# Reading a minibinder's interface with NosL

The surface this binder covers is a patch of loops and neighbouring strands on NosL, a copper chaperone from Niabella. The binder is a helical miniprotein of 63 residues.

Target sequence, possibly a single domain: MRSLFSLVLVVLLLTQCKKAGDAGPSNAFAGDSYCANCSSVRFHITLSDKNTGDSYIVAQRISGSDIEIRNALNQLIGSSNISVTFPDDLKGVIVFPMPDRSRFFLKIKTNILMDVSYTSKLNNSGQYEISNLKVKDHTASLQKIADGYLIKIDL

Starting binder: PSREEMYLMIAREVAREEGVEWSEKHFRALAASVNRELEGDETEKQTRALIRNKIRAAAAAAQ

In silico complex, binder last:
């Protein structure tokens, strides 16, 4: 194993000595975020008053423009990736791709800031599985659904 | 050997298995992307599956 890796290392050093002028039309991975595969997991978030069960999103008429989501490096995800939907069985759902392997911040207007953390592990199919969800200072639940996860946060 | 170099080796192997012909620059970019994303405690099977998914997705987008 070490001799094989030594040969690979020598080849890599030789290729790394070549000039950066190998720019092709397909630089598909050069600008990838530090978790490009995270976007294969979608989060669906509801926020409810813990006493009444009322949806914050419905009550405050929250739209996608009211929402900012930042990864653990404090980088903002693009607003075109954030949607607000109103399915019959859920009252107001924020939907967006997972921005980080372990943590993200959800801000709504000036008064809501959710600090969300979790464990993500690759399975043998190369897909992330999420567990151990915590939302700082809030009760929350995590449920696997068909296209990702439903996170219910009690305000 | 660094984790990124191991990812580069795996990427070349998987691309060959998938019938994908990429430049060395593309393989280096993929390996760097994987290195930025993974924490290093993944098994080889998990890592190879992720790399295969990335290669397949990129090949499909090129069609």
């Amino acid at each position: 194993m070490r001799s094989l890796f030594s040969l690979v290392l020598v080849v890599l050093l030789l290729t790394q000595c070549k000039k950066a002028g190998d720019a092709g039309p397909s630089n598909a991975f050069a600008g990838d975020s530090y978790c490009a595969n995270c976007s294969s997991v979608r989060f669906h978030i509801t926020l409810s008053d813990k006493n009444t069960g009322d949806s914050y999103i419905v009550a405050q008429r929250i739209s996608g423009s009211d929402i900012e989501i930042r990864n653990a490096l404090n980088q903002l995800i693009g607003s075109s990736n954030i949607s607000v939907t109103f399915p019959d069985d859920l009252k107001g759902v924020i939907v967006f791709p997972m921005p980080d392997r372990s943590r993200f911040f959800l801000k709504i207007k000036t008064n809501i800031l959710m600090d969300v953390s979790y464990t993500s592990k690759l399975n043998n199919s190369g897909q992330y599985e999420i567990s151990n969800l915590k939302v700082k200072d809030h009760t929350a639940s995590l449920q696997k659904i068909a296209d990702g996860y439903l996170i219910k946060i009690d305000l | 050997p660094s984790r990124e170099e191991m990812y580069l080796m795996i990427a070349r192997e998987v691309a060959r298995e998938e019938g994908v012909e990429w430049s060395e620059k593309h393989f280096r970019a993929l390996a760097a992307s994987v290195n930025r994303e993974l924490e290093g405690d993944e098994t080889e099977k998990q890592t190879r599956a992720l790399i295969r998914n990335k290669i397949r997705a990129a090949a499909a987008a090129a069609q």

All structures and binding outcomes here come from computer prediction rather than measurement. Each trial adds mutations to the reference, the best design so far, and is compared with it. Mutations always belong to the binder.

## Trial 1: S33N/E39K/Q46H

Q: Binder Ser33 hydrogen-bonds to target Asp32, Glu39 lies against target Arg101, and Gln46 bonds to the backbone of target Leu122. Would you expect S33N/E39K/Q46H to help engagement?

A: No, it should hinder engagement severely. No reliable pose emerges. Lysine beside arginine may be repelled, and histidine may miss glutamine's bond, but these effects cannot be separated.

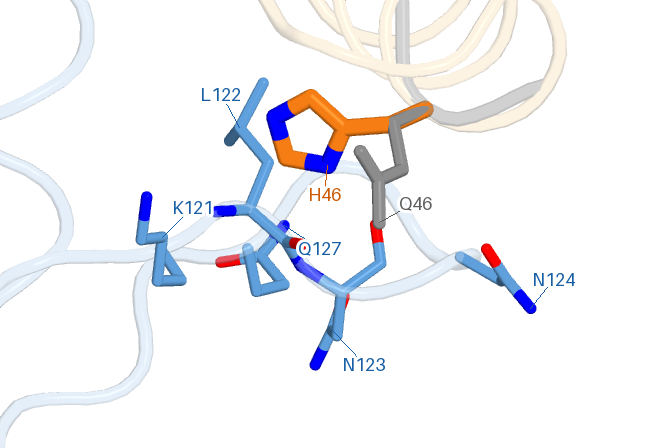
Q46H overlaid near target Leu122 and Asn123, with the old side chain gray, the new orange and target residues blue. Throughout, dashed lines are the polar contacts of just the one model drawn; a bond that most other predictions lack is treated as absent in the text.

## Trial 2: K25F/R36Q

Q: Binder Lys25 rests on target Asp22, and Arg36 bonds to the backbone of target Phe29. Does K25F/R36Q impair binding?

A: Yes, predicted binding is impaired. The new phenylalanine finds no stable partner, the glutamine only grazes target Tyr34, and binder Ala29 leaves target Phe29. Giving up contacts without replacements probably explains the decline.

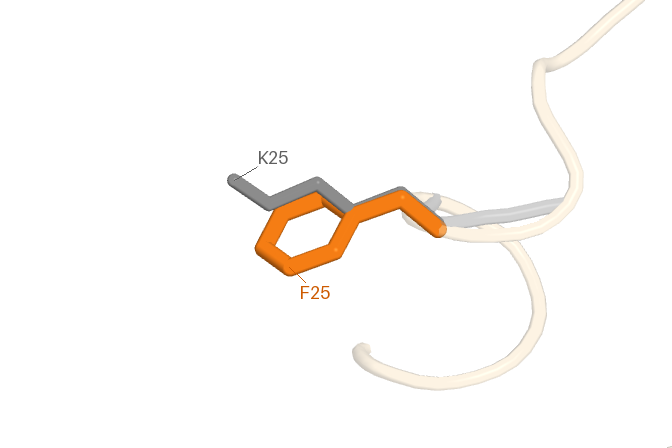
K25F, with no target residue near enough to draw.

## Trial 3: A15G/E39D

Q: Binder Ala15 makes no lasting target contact, while Glu39 lies against target Arg101. What is the expected outcome of A15G/E39D?

A: Probably improved binding, and both mutations enter the reference. Asp39 forms a salt bridge with Arg101, while Gly15 stays uninvolved. Binder Glu37 gains target Tyr34, though binder Asp41 loses its bridge to target Lys121. The shorter acid may position its charge better, although a contribution from glycine remains possible.

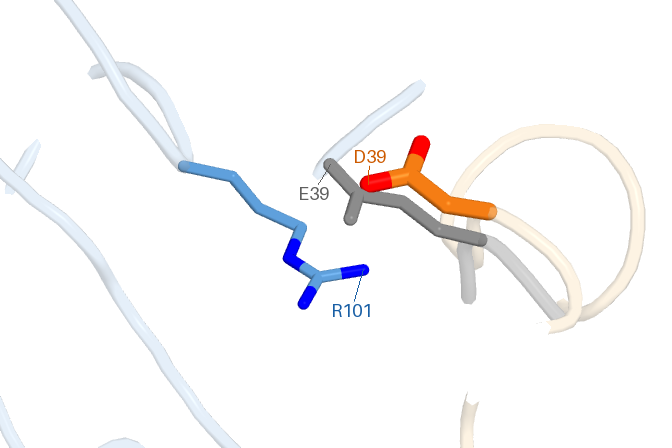
E39D beside target Arg101.

## Trial 4: A29L/N53Q

Q: Binder Ala29 touches target Phe29, and Asn53 bonds to the backbone of target Ser125 and Gly126. Would you expect A29L/N53Q to help?

A: No, it should hinder engagement. Leucine adds target Ala30, but the longer Gln53 bonds to target Asn37 instead. Losing the backbone bonds may outweigh the gains.

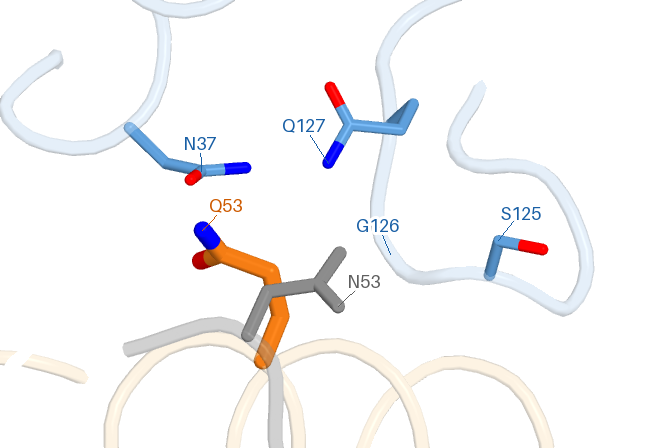
N53Q among target Asn37, Ser125 and Gly126.

## Trial 5: L38I/E42R

Q: Binder loop residues Leu38 and Glu42 both brush target Arg101 and Leu122. Does L38I/E42R impair binding?

A: Yes, heavily in the prediction, which finds no dependable pose. A positive charge near Arg101 could be repelled, and isoleucine's branching could distort the loop.

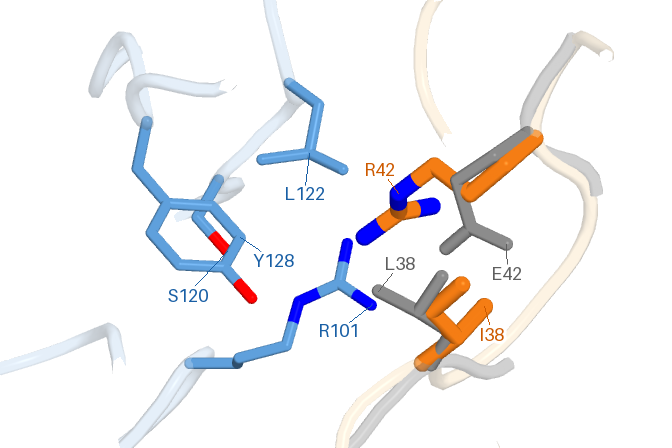
L38I/E42R overlaid near target Arg101, Leu122 and Tyr128.

## Trial 6: L30F/E42D

Q: Binder Leu30 sits against target Phe29, and Glu42 brushes target Arg101 and Leu122. What is the expected outcome of L30F/E42D?

A: Probably much diminished binding. Asp42 bridges to Arg101 and Phe30 keeps the contact with Phe29, but binder Ser33 and Arg36 lose hydrogen bonds to the target. The rigid ring may displace the second helix.

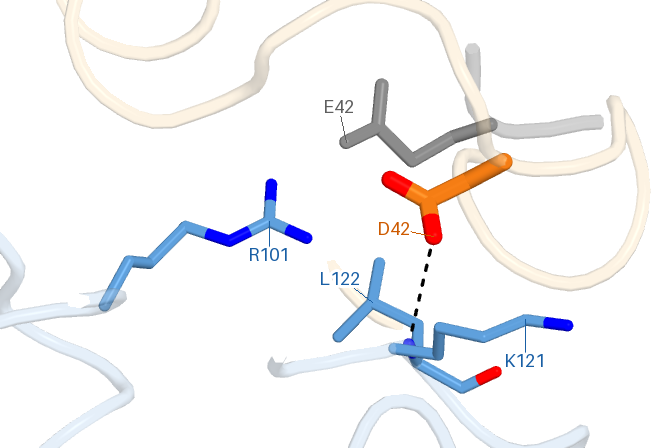
E42D near target Arg101, Lys121 and Leu122.

## Trial 7: A29W/A49N

Q: Binder Ala29 touches target Phe29, and Ala49 touches target Ser125. Would you expect A29W/A49N to help?

A: No, it should hinder engagement. Yet tryptophan adds target Asn27 and Ala30, and asparagine bonds to the backbone of target Asn124. These contacts do not explain the decline.

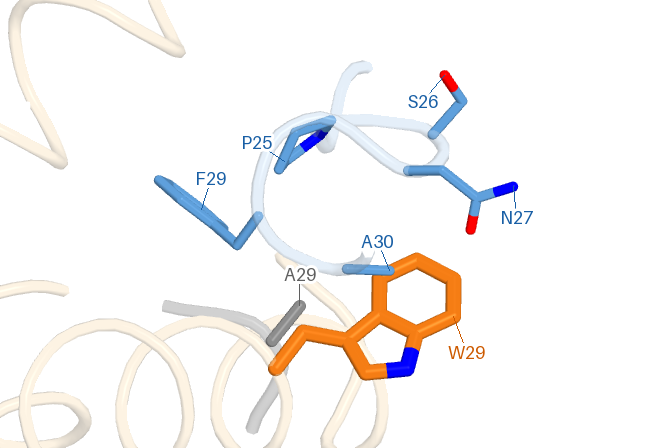
A29W near target Asn27, Phe29 and Ala30.

## Trial 8: E42D/A62H

Q: Binder Glu42 lightly touches target Arg101 and Leu122, and Ala62 grazes target Pro25. Does E42D/A62H impair binding?

A: Yes, modelled binding is impaired. Asp42 settles against Leu122 without a salt bridge, and His62 against Pro25, leaving no obvious cause. The milder loss than with L30F/E42D suggests that Phe30 added harm there.

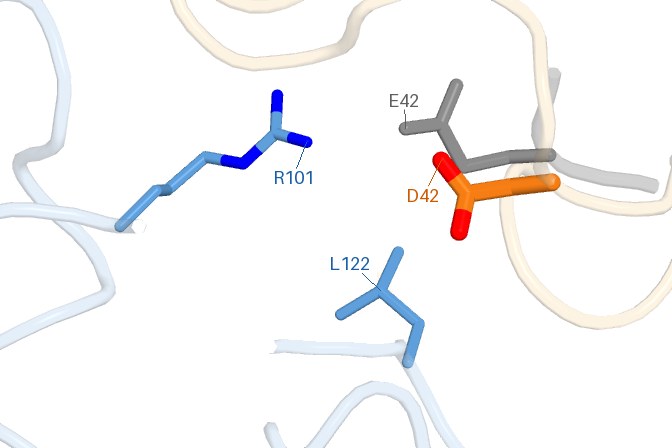
E42D near target Arg101 and Leu122.

## Trial 9: E37D/A49E

Q: Binder Glu37 hydrogen-bonds to target Tyr128 and the backbone of target Ala36 and Asn37, while Ala49 touches target Ser125. What is the expected outcome of E37D/A49E?

A: Probably greatly diminished binding, with no trustworthy pose. Aspartate keeps the charge but may be too short for this network, and glutamate may crowd Ser125.

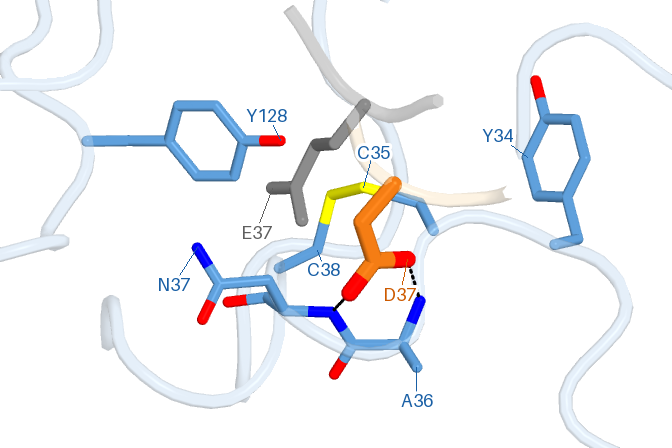
E37D near target Ala36, Asn37 and Tyr128.

## Trial 10: E37T/K45L

Q: Binder Glu37 holds that same network, and Lys45 lies against target Asn124. Would you expect E37T/K45L to help?

A: No, it should hinder engagement. Leu45 keeps its partner. Thr37 touches target Cys35 and Ala36 and retains a backbone bond to target Arg101, but the other hydrogen bonds vanish. Glutamate's reach again seems important.

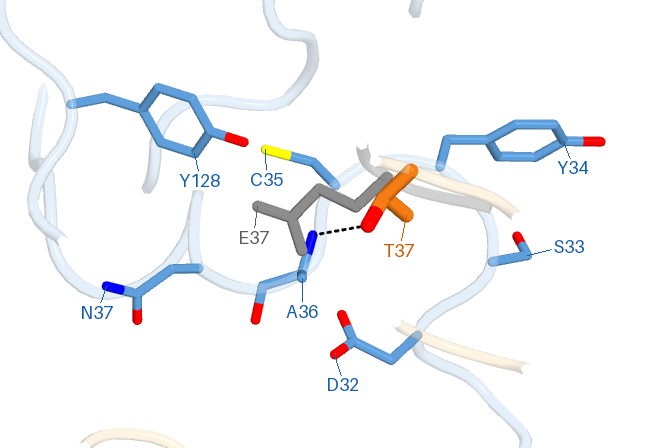
E37T near target Cys35, Ala36, Asn37 and Tyr128.

## Trial 11: E21W/A29F/A62Y

Q: Binder Glu21 has no stable partner, Ala29 touches target Phe29, and Ala62 grazes target Pro25. Does E21W/A29F/A62Y impair binding?

A: Yes, predicted binding is impaired. Trp21 skims target Ala23, Tyr62 bonds to that residue's backbone, and the new phenylalanine adds target Ala30. Binder Glu37 loses target Tyr34, so extra bulk at the rim may disturb the fit elsewhere.

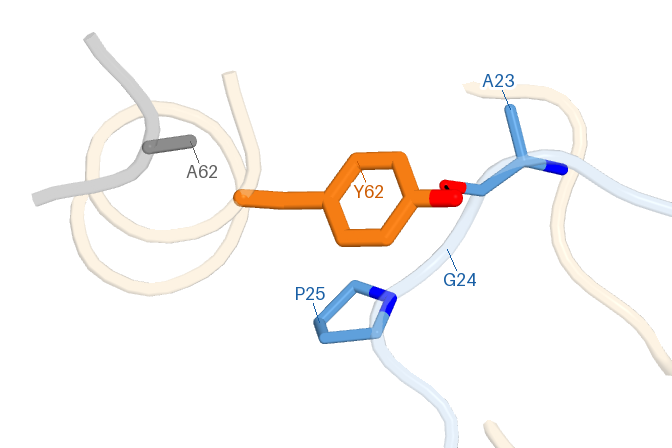
A62Y beside target Ala23, Gly24 and Pro25.

## Trial 12: W22S/A58W

Q: Binder Trp22 and Ala58 both contact target Phe29, and Trp22 also covers target Pro25. What is the expected outcome of W22S/A58W?

A: Probably diminished binding. Neither replacement holds a target contact, binder Leu30 leaves Phe29, and binder Ser33 and Arg36 lose hydrogen bonds. Relocating the tryptophan apparently loosens the nonpolar cluster around Phe29.

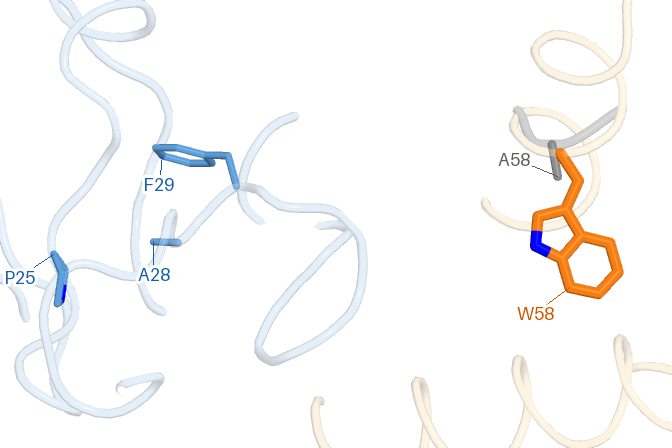
A58W near target Pro25, Ala28 and Phe29.

## Trial 13: H26Q/L30M/S33F

Q: Binder His26 lies against target Gly24 and Pro25, Leu30 against target Phe29, and Ser33 bonds to target Asp32. Would you expect H26Q/L30M/S33F to help?

A: Yes, it should help, and all three join the reference. Gln26 keeps Pro25, Met30 keeps Phe29, and Phe33 covers target Gly31 and Ala36. Binder Asp41 regains its bridge to target Lys121, although binder Arg36 loses its bonds to the target backbone. Added nonpolar contact and methionine's flexibility may compensate, but no single mutation can be credited.

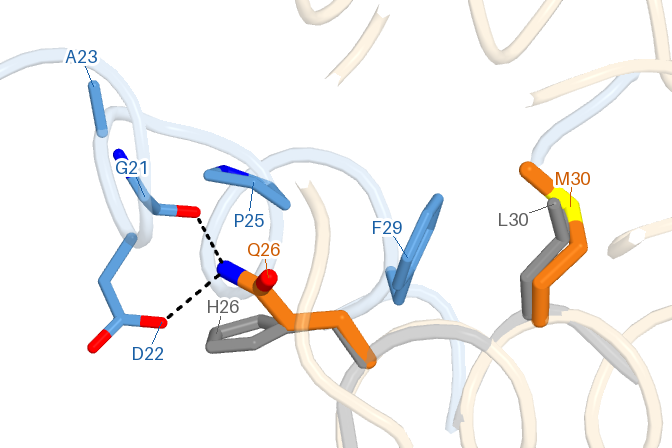
H26Q/L30M near target Pro25 and Phe29.

## Trial 14: D39I/L50M

Q: Binder Asp39 forms a salt bridge with target Arg101, and Leu50 nestles against target Asn37 and Leu122. Does D39I/L50M impair binding?

A: Yes, predicted binding falls sharply. Ile39 hardly reaches Arg101, which pairs with binder Glu42 instead, while Met50 adds target Gly126. Removing the acid at 39 is a likely cause, though methionine may also fit less well.

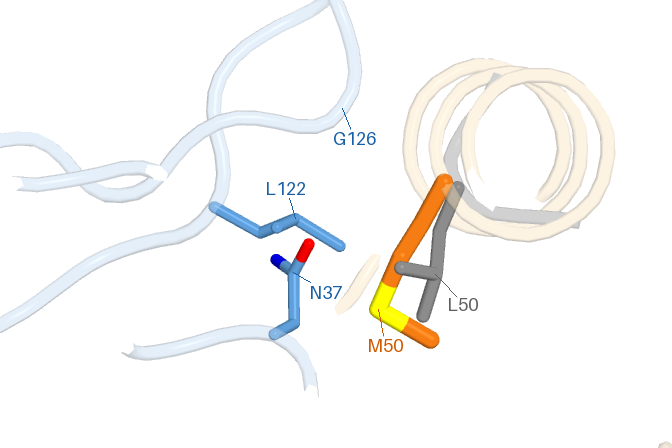
L50M among target Asn37, Leu122 and Gly126.

## Trial 15: E21N/A29I/L50D

Q: Binder Glu21 has no stable partner, Ala29 now only grazes target Phe29, and Leu50 contacts target Asn37 and Leu122. What is the expected outcome of E21N/A29I/L50D?

A: Probably much diminished binding, with no reliable pose. Burying aspartate against Leu122 would strip water from a charge, a plausible cost alongside the other mutations.

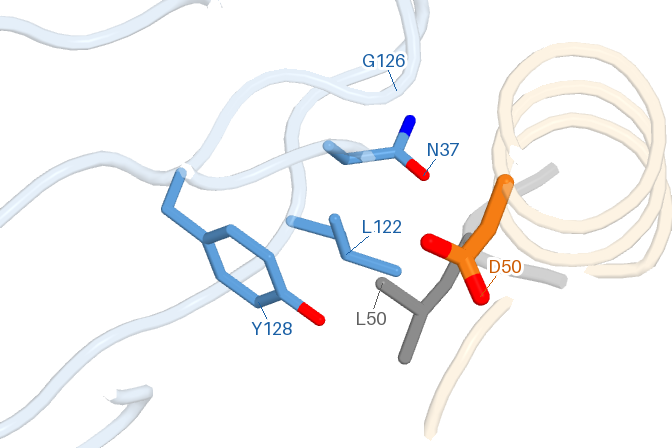
L50D near target Asn37, Leu122 and Tyr128.

## Trial 16: L38E/Q46L

Q: Binder Leu38 rests on target Leu122, and Gln46 bonds to that residue's backbone. Would you expect L38E/Q46L to help?

A: No, it should hinder engagement severely. The prediction settles on no pose. The pair probably reverses the chemistry Leu122 needs, offering charge to its greasy side chain and hydrocarbon to its polar backbone.

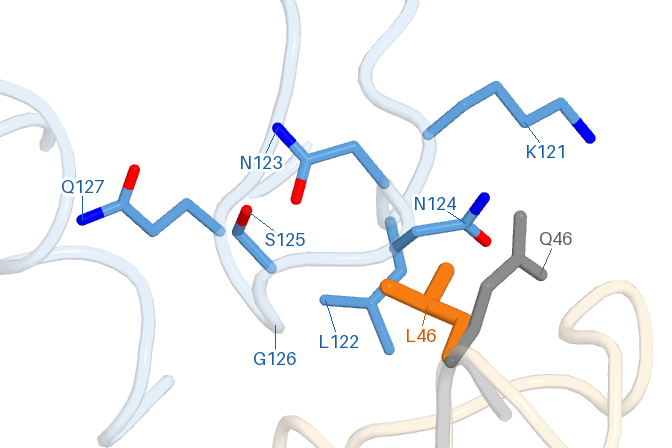
Q46L overlaid near target Leu122, Asn123 and Asn124.

## Trial 17: E21T/T47V

Q: Binder Glu21 makes no lasting target contact, and Thr47 brushes target Leu122. Does E21T/T47V impair binding?

A: No, it improves predicted binding, and the reference takes both mutations. The contacts are unchanged and do not explain the gain. Valine, shaped like threonine but nonpolar, might suit these surroundings better.

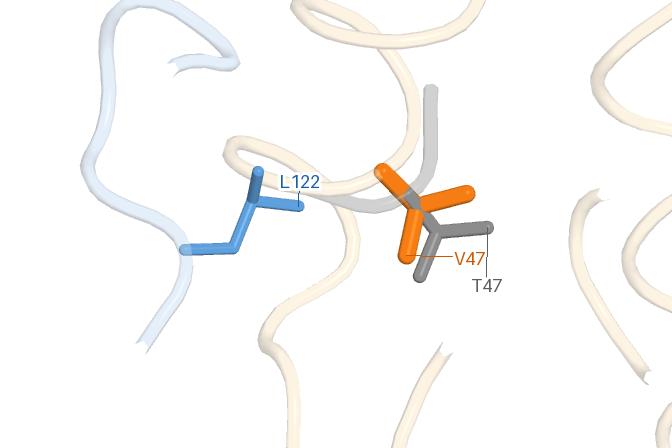
T47V beside target Leu122.

## Trial 18: K25R/K54S

Q: Binder Lys25 now has no stable partner, while Lys54 lies along target Phe29 and bonds to the backbone of target Ala36. What is the expected outcome of K25R/K54S?

A: Probably diminished binding. Arg25 only skims target Asp22, and Ser54 loses both contacts. Serine seems too short to replace lysine's hydrocarbon stem and bonding tip.

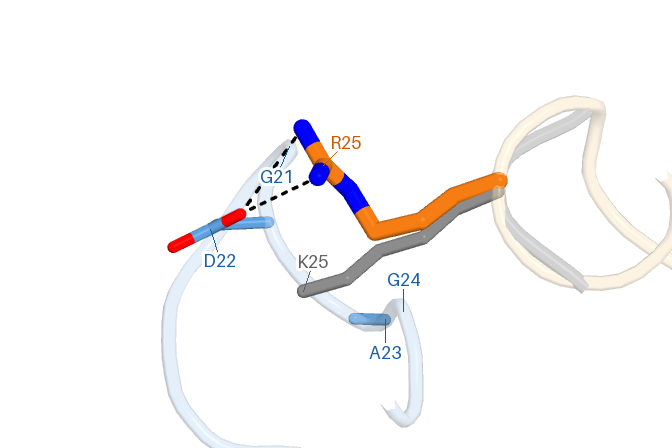
K25R near target Asp22 and Ala23.

## Trial 19: K25R/D41L/A49S

Q: Binder Lys25 remains unpaired, Asp41 bridges to target Lys121, and Ala49 touches target Ser125. Would you expect K25R/D41L/A49S to help?

A: No, it should hinder engagement greatly, and no dependable pose appears. Leucine cannot form the salt bridge, and even serine may be awkward at 49. Either could contribute.

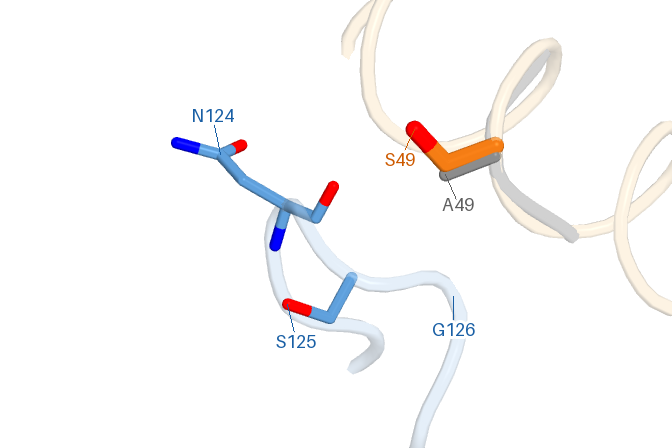
A49S overlaid near target Asn124, Ser125 and Gly126.

## The resulting design

The best design comes from trial 17 and carries A15G/E21T/H26Q/L30M/S33F/E39D/T47V. It is predicted to bind far better than the start, with a confidently modelled interface.

Final binder: PSREEMYLMIAREVGREEGVTWSEKQFRAMAAFVNRELDGDETEKQVRALIRNKIRAAAAAAQ

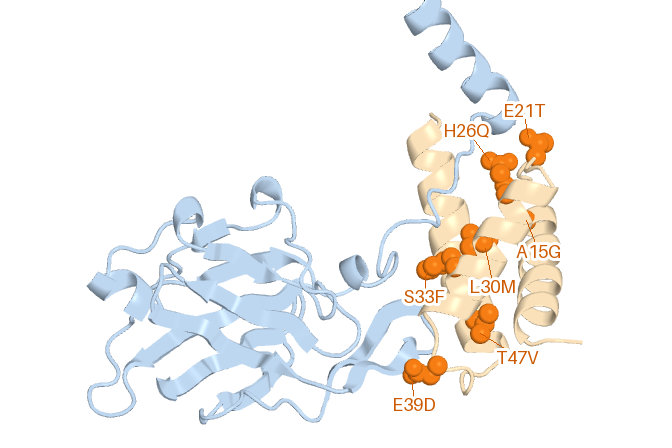
The final complex, with the target pale blue, the binder pale orange and changed side chains as orange spheres.

## What this target wants

The predictions favor nonpolar cover for target Phe29, supplied by binder Trp22, Met30, Phe33 and the stem of Lys54. Around target Leu122, they favor leucines at binder positions 38 and 50.

They also favor polar groups of the right length. Binder Glu37 reaches target Ala36, Asn37 and Tyr128, while binder Gln46, Asn53 and Lys54 hydrogen-bond to the target backbone. Aspartates at binder positions 39 and 41 complement target Arg101 and Lys121.

Since mutations always came in groups, individual preferences remain inferences. The predictions argue against shortening binder Glu37, removing those aspartates, placing positive charge near target Arg101, or putting acids at binder positions 38 and 50. Every variant that enlarges binder Ala29, Ala49 or Ala62 also fares worse in the models, even when it gains contacts.